# Substitutions in a minibinder against a SpoVG family protein

The target is a SpoVG family protein from Eubacteriales.

Target sequence: MIDRENATVKAYASVNLGGEFVIKDIAVVDGQKGLFARMPFRSYKSSDGETKYSDIAFAITDSARHSIEDAVIGAYREALGESKDESPTQSM

Starting binder sequence: SEIVVLIRFPGGRLAVVAKNPRIARRAEREFRRLPRVTVRMVRRPHALVIPVNMPPDPDPRRLRRRALRLRDRRNRIISRVMRAVAAQ

Predicted complex (target, then binder):
Amino acid sequence: MIDRENATVKAYASVNLGGEFVIKDIAVVDGQKGLFARMPFRSYKSSDGETKYSDIAFAITDSARHSIEDAVIGAYREALGESKDESPTQSM
Amino acid sequence: SEIVVLIRFPGGRLAVVAKNPRIARRAEREFRRLPRVTVRMVRRPHALVIPVNMPPDPDPRRLRRRALRLRDRRNRIISRVMRAVAAQ
């Protein structure tokens, strides 16, 4: 983990969409309701001093949002399982 | 077109995850062409996983400009591989 926050970032993902675009730095976050994918964003100060946020990339349909999140979380679980399965248990 | 995902863990470990074997084999071939990169394909219940051992990203807190240049170079390599596998 890189940072400690209200929710824990477990990994980052890059997704190839349609063979033509890659979205990088999607965070796999362990939140209150389980794992979710957080799209990349940036912050900036507005002229009145308020901190504002702007997504760098985002889905504009619910179908696309679910597809991206399911692909990212599913891939994370598969990749994580490969790492954890390297040491089979012997405990009884 | 099928979605291809690359996962980056703490410590710099990478894995490409794909359900389509042709895409997974292409990713393995492309990474294997890079110097100092170790790859192999692992079958998992719902996908093929290609763990990739690349040098970790530098700590951005210590060498901001250098860290950004190294991250950009790694991102270009990953993007080239991801484009190549998507052409399958």

All structures and binding outcomes here are computational predictions, and none comes from an assay.

Design 1. What does R13E, in the binder's second strand, do to the starting design? Prediction: It is expected to reduce affinity sharply. Arg13 grazes the target's Ala79, Glu82 and Ser83, whereas with Glu13 the binder finds no reliable placement. An acid near target Glu82 may be unfavorable in this setting. The starting design is kept.

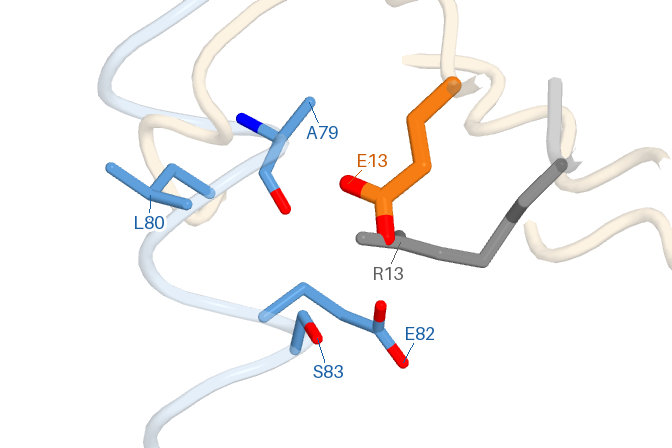
R13E near target Ala79, Leu80, Glu82 and Ser83, with the old side chain in gray, the new one in orange and the target's residues in blue. These views use one predicted model apiece and draw its polar contacts as dashes; only those that persist from model to model count as bonds in the text.

Design 2. How does I78T, in the binder's second helix, compare with the starting design? Prediction: It is predicted to stabilize the complex. Neither isoleucine nor the smaller, polar threonine makes a lasting contact with the target, so the contacts do not explain the gain. This becomes the best design so far, and Thr78 is carried forward.

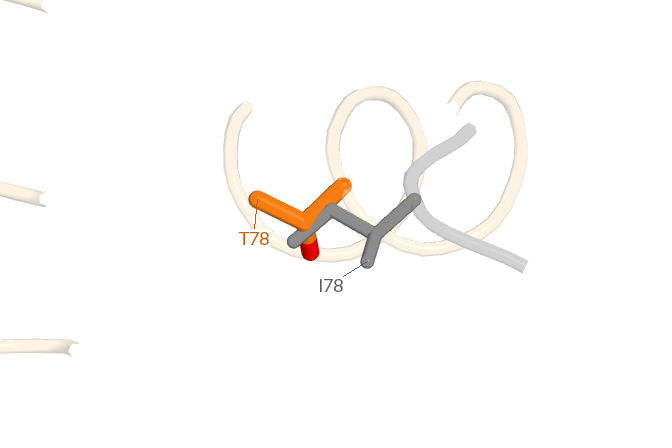
I78T, with no target residue close enough to be drawn.

Design 3. What happens with R8E, in the binder's first strand? Prediction: A large drop in affinity is expected. Arg8 forms a backbone hydrogen bond with target Tyr12, and the variant cannot be placed with confidence. Glutamate has the same backbone groups, so that bond alone does not account for the result. Arg8 stays.

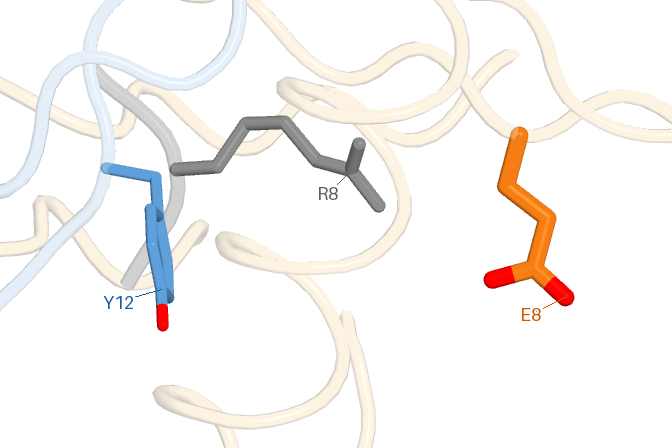
R8E beside target Tyr12.

Design 4. What is the effect of S1N, at the binder's N terminus? Prediction: It is expected to reduce affinity. Neither serine nor asparagine holds a steady contact with the target here, which leaves the cause unclear. Ser1 is retained.

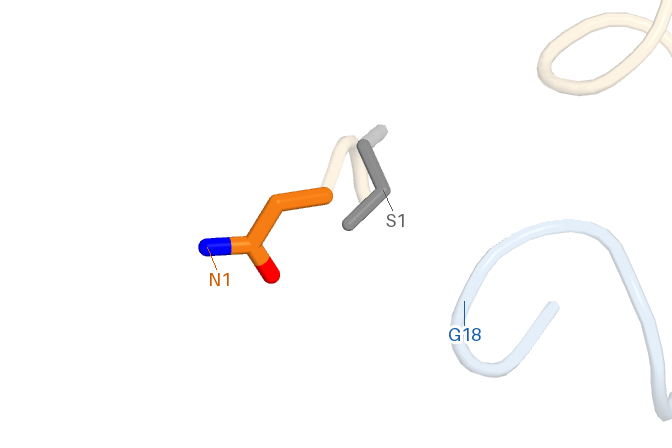
S1N near target Gly18.

Design 5. How does L34I, in a binder loop, fare? Prediction: Affinity is expected to stay about the same. One hydrophobic side chain replaces another of equal size, and neither engages the target. The substitution is not adopted.

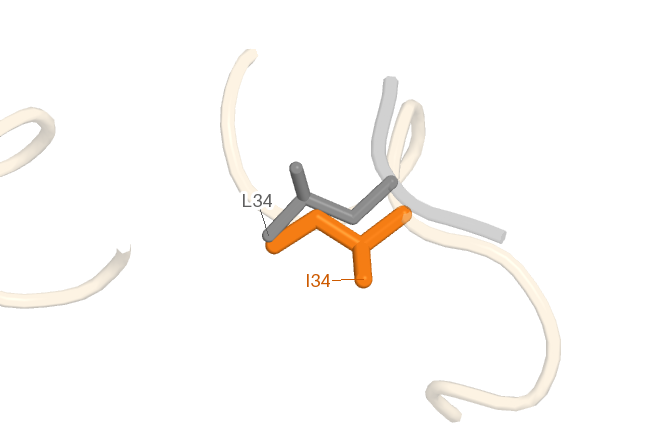
L34I, with no target residue in range.

Design 6. What follows from A27L, in the binder's first helix? Prediction: It is predicted to destabilize the complex severely. Ala27 has no regular contact with the target, yet Leu27 leaves the binding mode uncertain. The larger side chain might disturb the binder's own fold, though the contacts cannot show this. Ala27 stays.

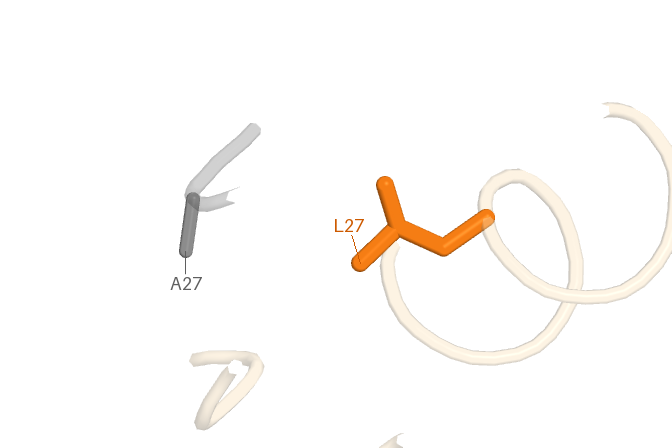
A27L, with no target residue near enough to show.

Design 7. What do P10A, R44G, M82K and A86E do together? Prediction: The set is expected to reduce affinity greatly. In the best design so far, binder Pro10 rests against target Lys10. Arg44, in the third strand, forms a salt bridge and a hydrogen bond with target Glu78 and touches Gly81. In the second helix, Met82 lies on target Ser14, Val15, Asn16 and Val22, while Ala86 meets Gly19. The variant has no dependable placement. Losing the arginine or putting charges at the helix contacts could be responsible, but the effects cannot be separated. None is kept.

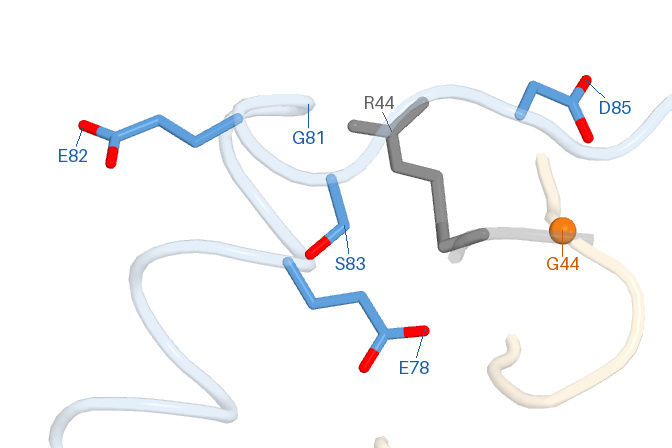
R44G near target Glu78, Gly81 and Glu82.

Design 8. What about V4P, R44L, A47L and V85T in combination? Prediction: Strong destabilization of the complex is predicted. Binder Val4 pairs through its backbone with target Asn16, and Arg44 holds target Glu78. Binder Ala47 and Val85 only brush Glu78 and Asn16, respectively. No convincing arrangement emerges for the variant. Proline lacks the amide hydrogen used in strand pairing and leucine cannot form a salt bridge, so both are plausible but unproven causes. The set is dropped.

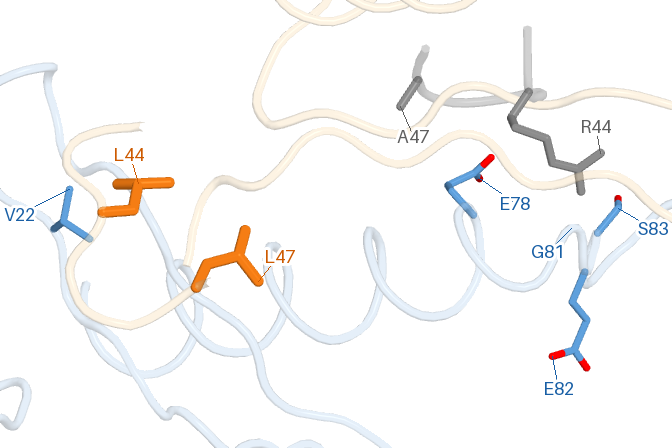
R44L and A47L, with target residues including Glu78, Gly81 and Glu82.

Design 9. How does A15R, in the binder's second strand, affect binding? Prediction: It is expected to reduce affinity. Ala15 only just reaches target Ala79. Arg15 sits against that residue and forms a salt bridge with target Glu82, while binder Phe9 gains contact with target Ala11. The added contacts do not explain the loss, and they show that a new salt bridge need not improve a design. Ala15 stays.

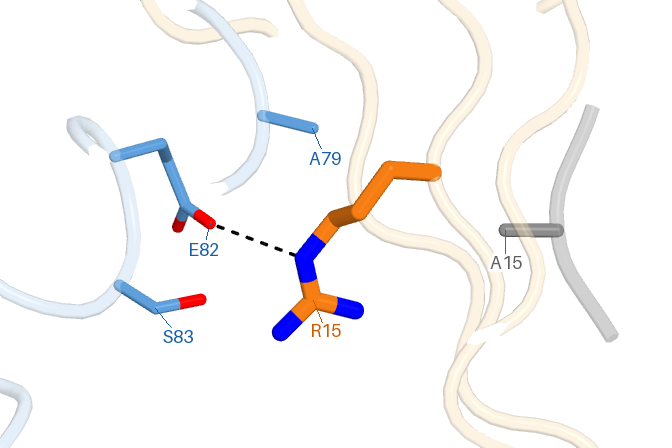
A15R beside target Ala79, Glu82 and Ser83.

Design 10. What does A86V do, near the end of the binder's second helix? Prediction: It is predicted to destabilize the complex. Both alanine and valine lie against Gly19 in a target loop. Valine's branched side chain is less suited to a helix and gains no new partner, which may explain the result. Ala86 is retained.

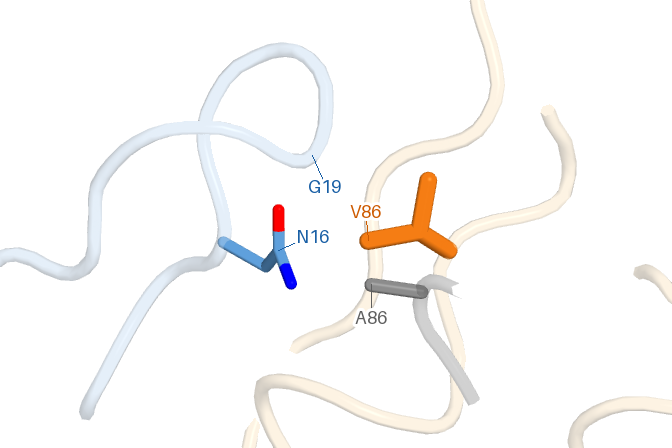
A86V near target Asn16 and Gly19.

Design 11. What comes of L6R, in the binder's first strand? Prediction: Affinity is expected to fall steeply. Leu6 shares a backbone hydrogen bond with target Ser14, and with Arg6 the binder's position becomes uncertain. A long, charged side chain may unsettle the strand that makes this bond. Leu6 stays.

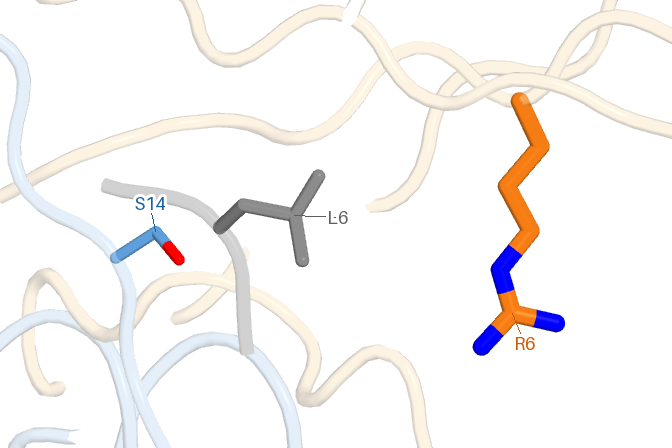
L6R beside target Ser14.

Design 12. What is the joint effect of M41L, P51R, N75L and T78I? Prediction: The stability of the complex is predicted to be essentially unchanged. None of the replaced residues has a persistent target contact. Afterward, binder Arg51 skims the target from Glu78 to Gly81, and the restored Ile78 grazes target Ser14. Binder Ile3 gains contact with target Val15, Leu17 and Ser67, but binder Arg44 and His46 lose their packing against Gly81 and Glu78, respectively. These gains and losses may offset each other. The set is not adopted.

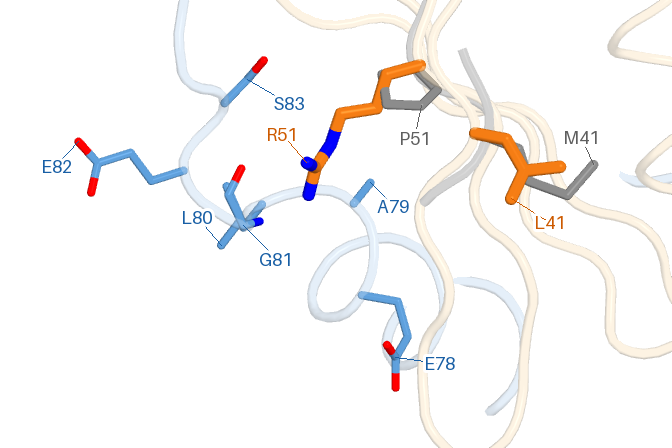
P51R and M41L, with the target stretch from Glu78 to Ser83.

Design 13. How does the binder fare with R44Q, H46Q, M82F and A86R? Prediction: They are expected to reduce affinity substantially. Binder Arg44 and His46 both contact target Glu78, while Met82 and Ala86 cover the target's strand around Asn16 and its loop at Gly19. The variant has no well-defined placement. Bulkier residues on the helix might crowd the target, but no single substitution can be blamed. All are discarded.

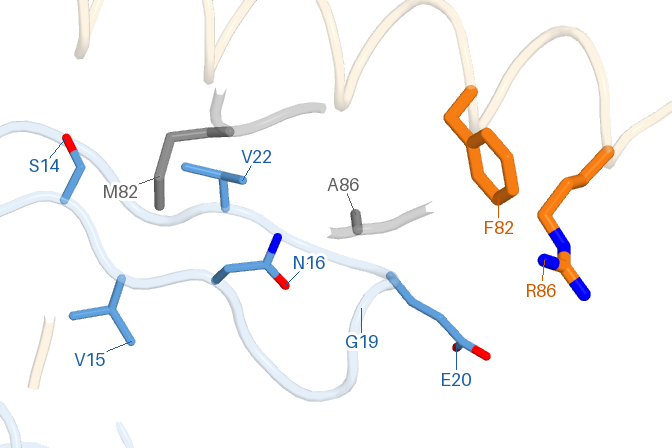
M82F and A86R near target Ser14, Val15, Asn16, Gly19 and Val22.

Design 14. What happens with V49H, in the binder's fourth strand? Prediction: It is predicted to destabilize the complex markedly. Val49 fits against Glu78 and Ala79 on the target's helix, whereas the His49 variant cannot be positioned reliably. A larger, polar ring probably suits this spot less than a compact hydrophobic group. Val49 stays.

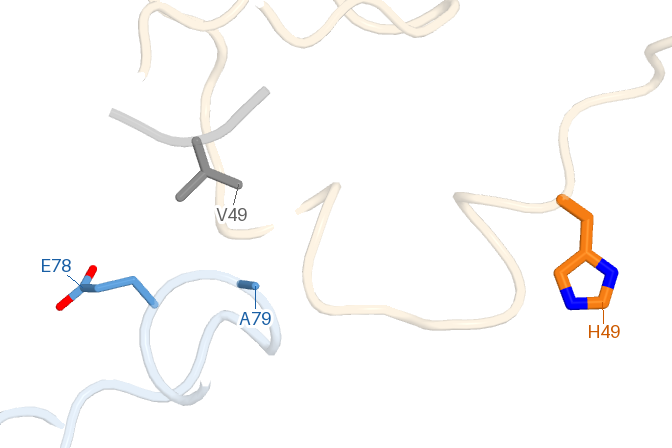
V49H beside target Glu78 and Ala79.

Design 15. What do S1E, L6I, H46S and M82L do as a group? Prediction: A large reduction in affinity is expected. Binder Ser1 has no steady partner, but Leu6 pairs with target Ser14, His46 leans on Glu78, and Met82 spans Ser14 to Asn16 and Val22. No trustworthy arrangement is found for the variant. L6I and M82L look conservative, yet they alter side-chain shape at the interface. Their share of the loss is unknown, and the group is dropped.

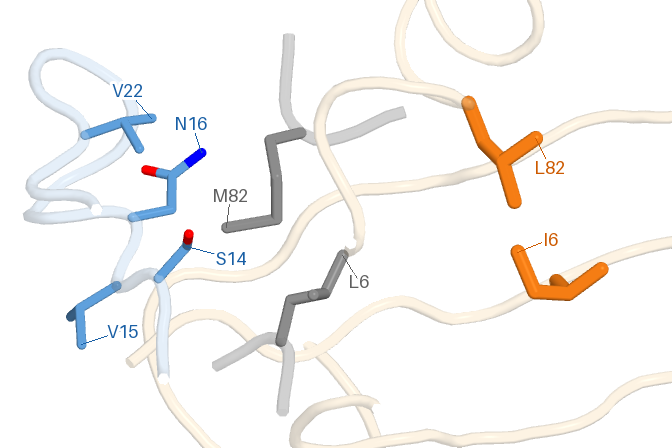
M82L and L6I near target Ser14, Val15, Asn16 and Val22.

Design 16. What is the effect of T38P, in a binder loop? Prediction: It is expected to enhance affinity. Neither residue has a steady target contact, but the interface changes elsewhere. Binder Arg13 gains a hydrogen bond to the backbone of target Ala79, Ala15 settles against Ala79, and Phe9 reaches target Ala11. Binder Arg44 loses its contact with Gly81, and His46 and Val49 stop packing against Glu78. Proline may act indirectly by stiffening the loop. This is now the best design so far, carrying Thr78 and Pro38.

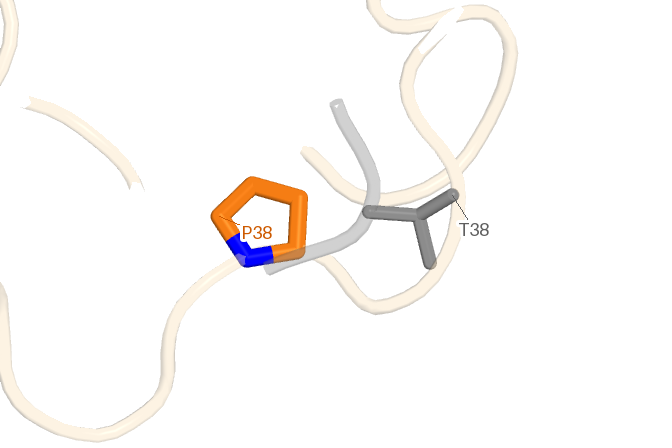
T38P, with no target residue close enough to appear.

Design 17. What results from combining R8E, L34I, P51L and R74M? Prediction: The combination is predicted to stabilize the complex greatly. Binder Glu8 keeps the backbone bond and packing with target Tyr12, but lacks the salt bridge Arg8 made with Asp25. Leu51 lies against target Glu82, where proline had no steady contact. Positions 34 and 74 do not engage the target before or after. The binder shifts, so that Arg44 packs against Glu78 and Val49 against Glu78 and Ala79. Meanwhile binder Ile3 leaves target Ala71, Val5 leaves Val15, and Arg13 loses its bond to Ala79. A closer fit at the end of the target's helix may help, although no substitution can be credited individually. R8E was strongly unfavorable in design 3, so its effect appears to depend on the surrounding sequence. All four are carried forward in the best design so far.

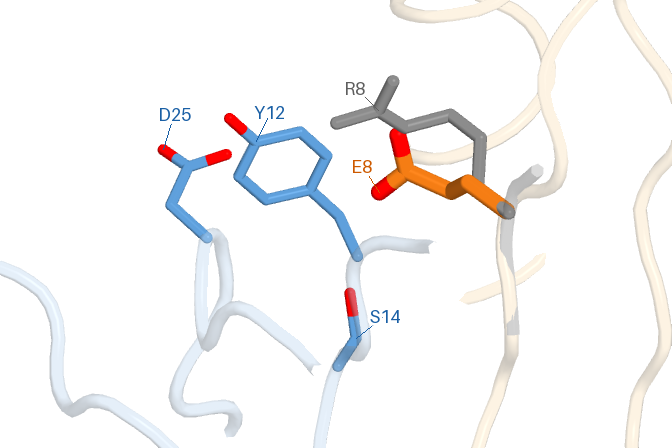
R8E near target Tyr12, Ser14 and Asp25.

Design 18. What do I7V, F9W, R13E and R44Q do together? Prediction: Little change in affinity is expected. Binder Val7 keeps isoleucine's contacts with target Ala75 and Tyr76. Trp9 retains Tyr76 and Ala79, and trades Leu80 for Ala11. Glu13 loses arginine's light touch on Ser83. Gln44 still rests on Glu78, without the hydrogen bond to it or the salt bridge to Glu82, and binder Val5 gains target Val72. Preserved hydrophobic packing may explain the tolerance. R13E, so costly in design 1, is accommodated in this context. The set is not adopted.

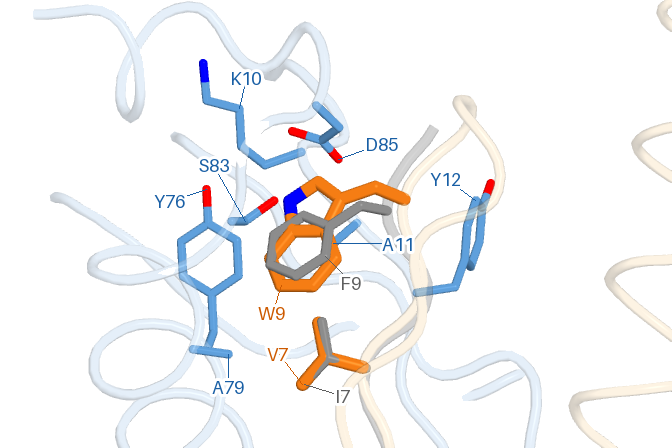
F9W and I7V, with target residues including Ala11, Tyr76 and Ala79.

The best design overall is design 17, which carries R8E, L34I, T38P, P51L, R74M and I78T. Its interface is modelled with confidence, and its predicted affinity is far above that of the starting design.

Final binder sequence: SEIVVLIEFPGGRLAVVAKNPRIARRAEREFRRIPRVPVRMVRRPHALVILVNMPPDPDPRRLRRRALRLRDRMNRITSRVMRAVAAQ

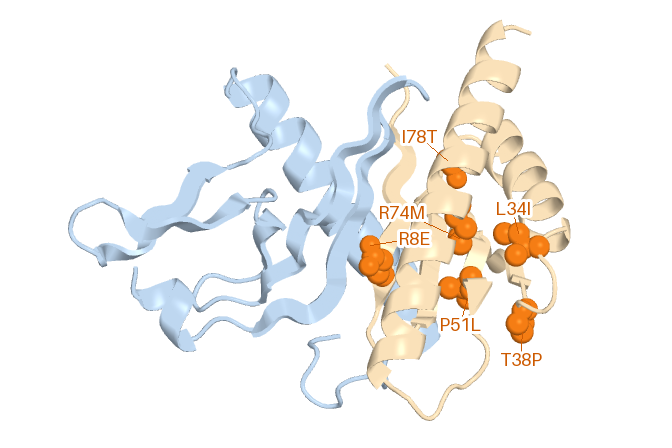
The whole final complex, with the target in pale blue, the binder in pale orange and the side chains that differ from the start as orange spheres.

For this target, the predictions favor a binder strand that pairs with the target's own. The backbones of binder Glu2, Val4, Leu6 and Glu8 bond to target Gly18, Asn16, Ser14 and Tyr12, respectively. They also favor hydrophobic side chains at binder positions 5, 7, 9, 17 and 49, which cover the target's helix at Ala71, Ala75, Tyr76, Ala79 and Leu80. Valine at 7 and tryptophan at 9 appear acceptable, at least within design 18.

At the acidic end of that helix, binder Arg40, Arg44, His46 and Leu51 meet target Glu78 and Glu82, although Arg44 is not always required. The binder's second helix supplies Met82 against target Asn16, Gly18 and Gly19, and salt bridges from Arg71 to target Asp25 and from Asp72 to target Lys24.

The predictions argue against arginine at binder positions 6 and 15, histidine at 49, leucine at 27, valine at 86 and asparagine at 1. Proline in the pairing strand and replacement of Met82 also call for caution, though both were tried only alongside other substitutions. Thr78 and Pro38 are favored without steady target contacts, and the effect of glutamate at 8 or 13 depends on the rest of the binder.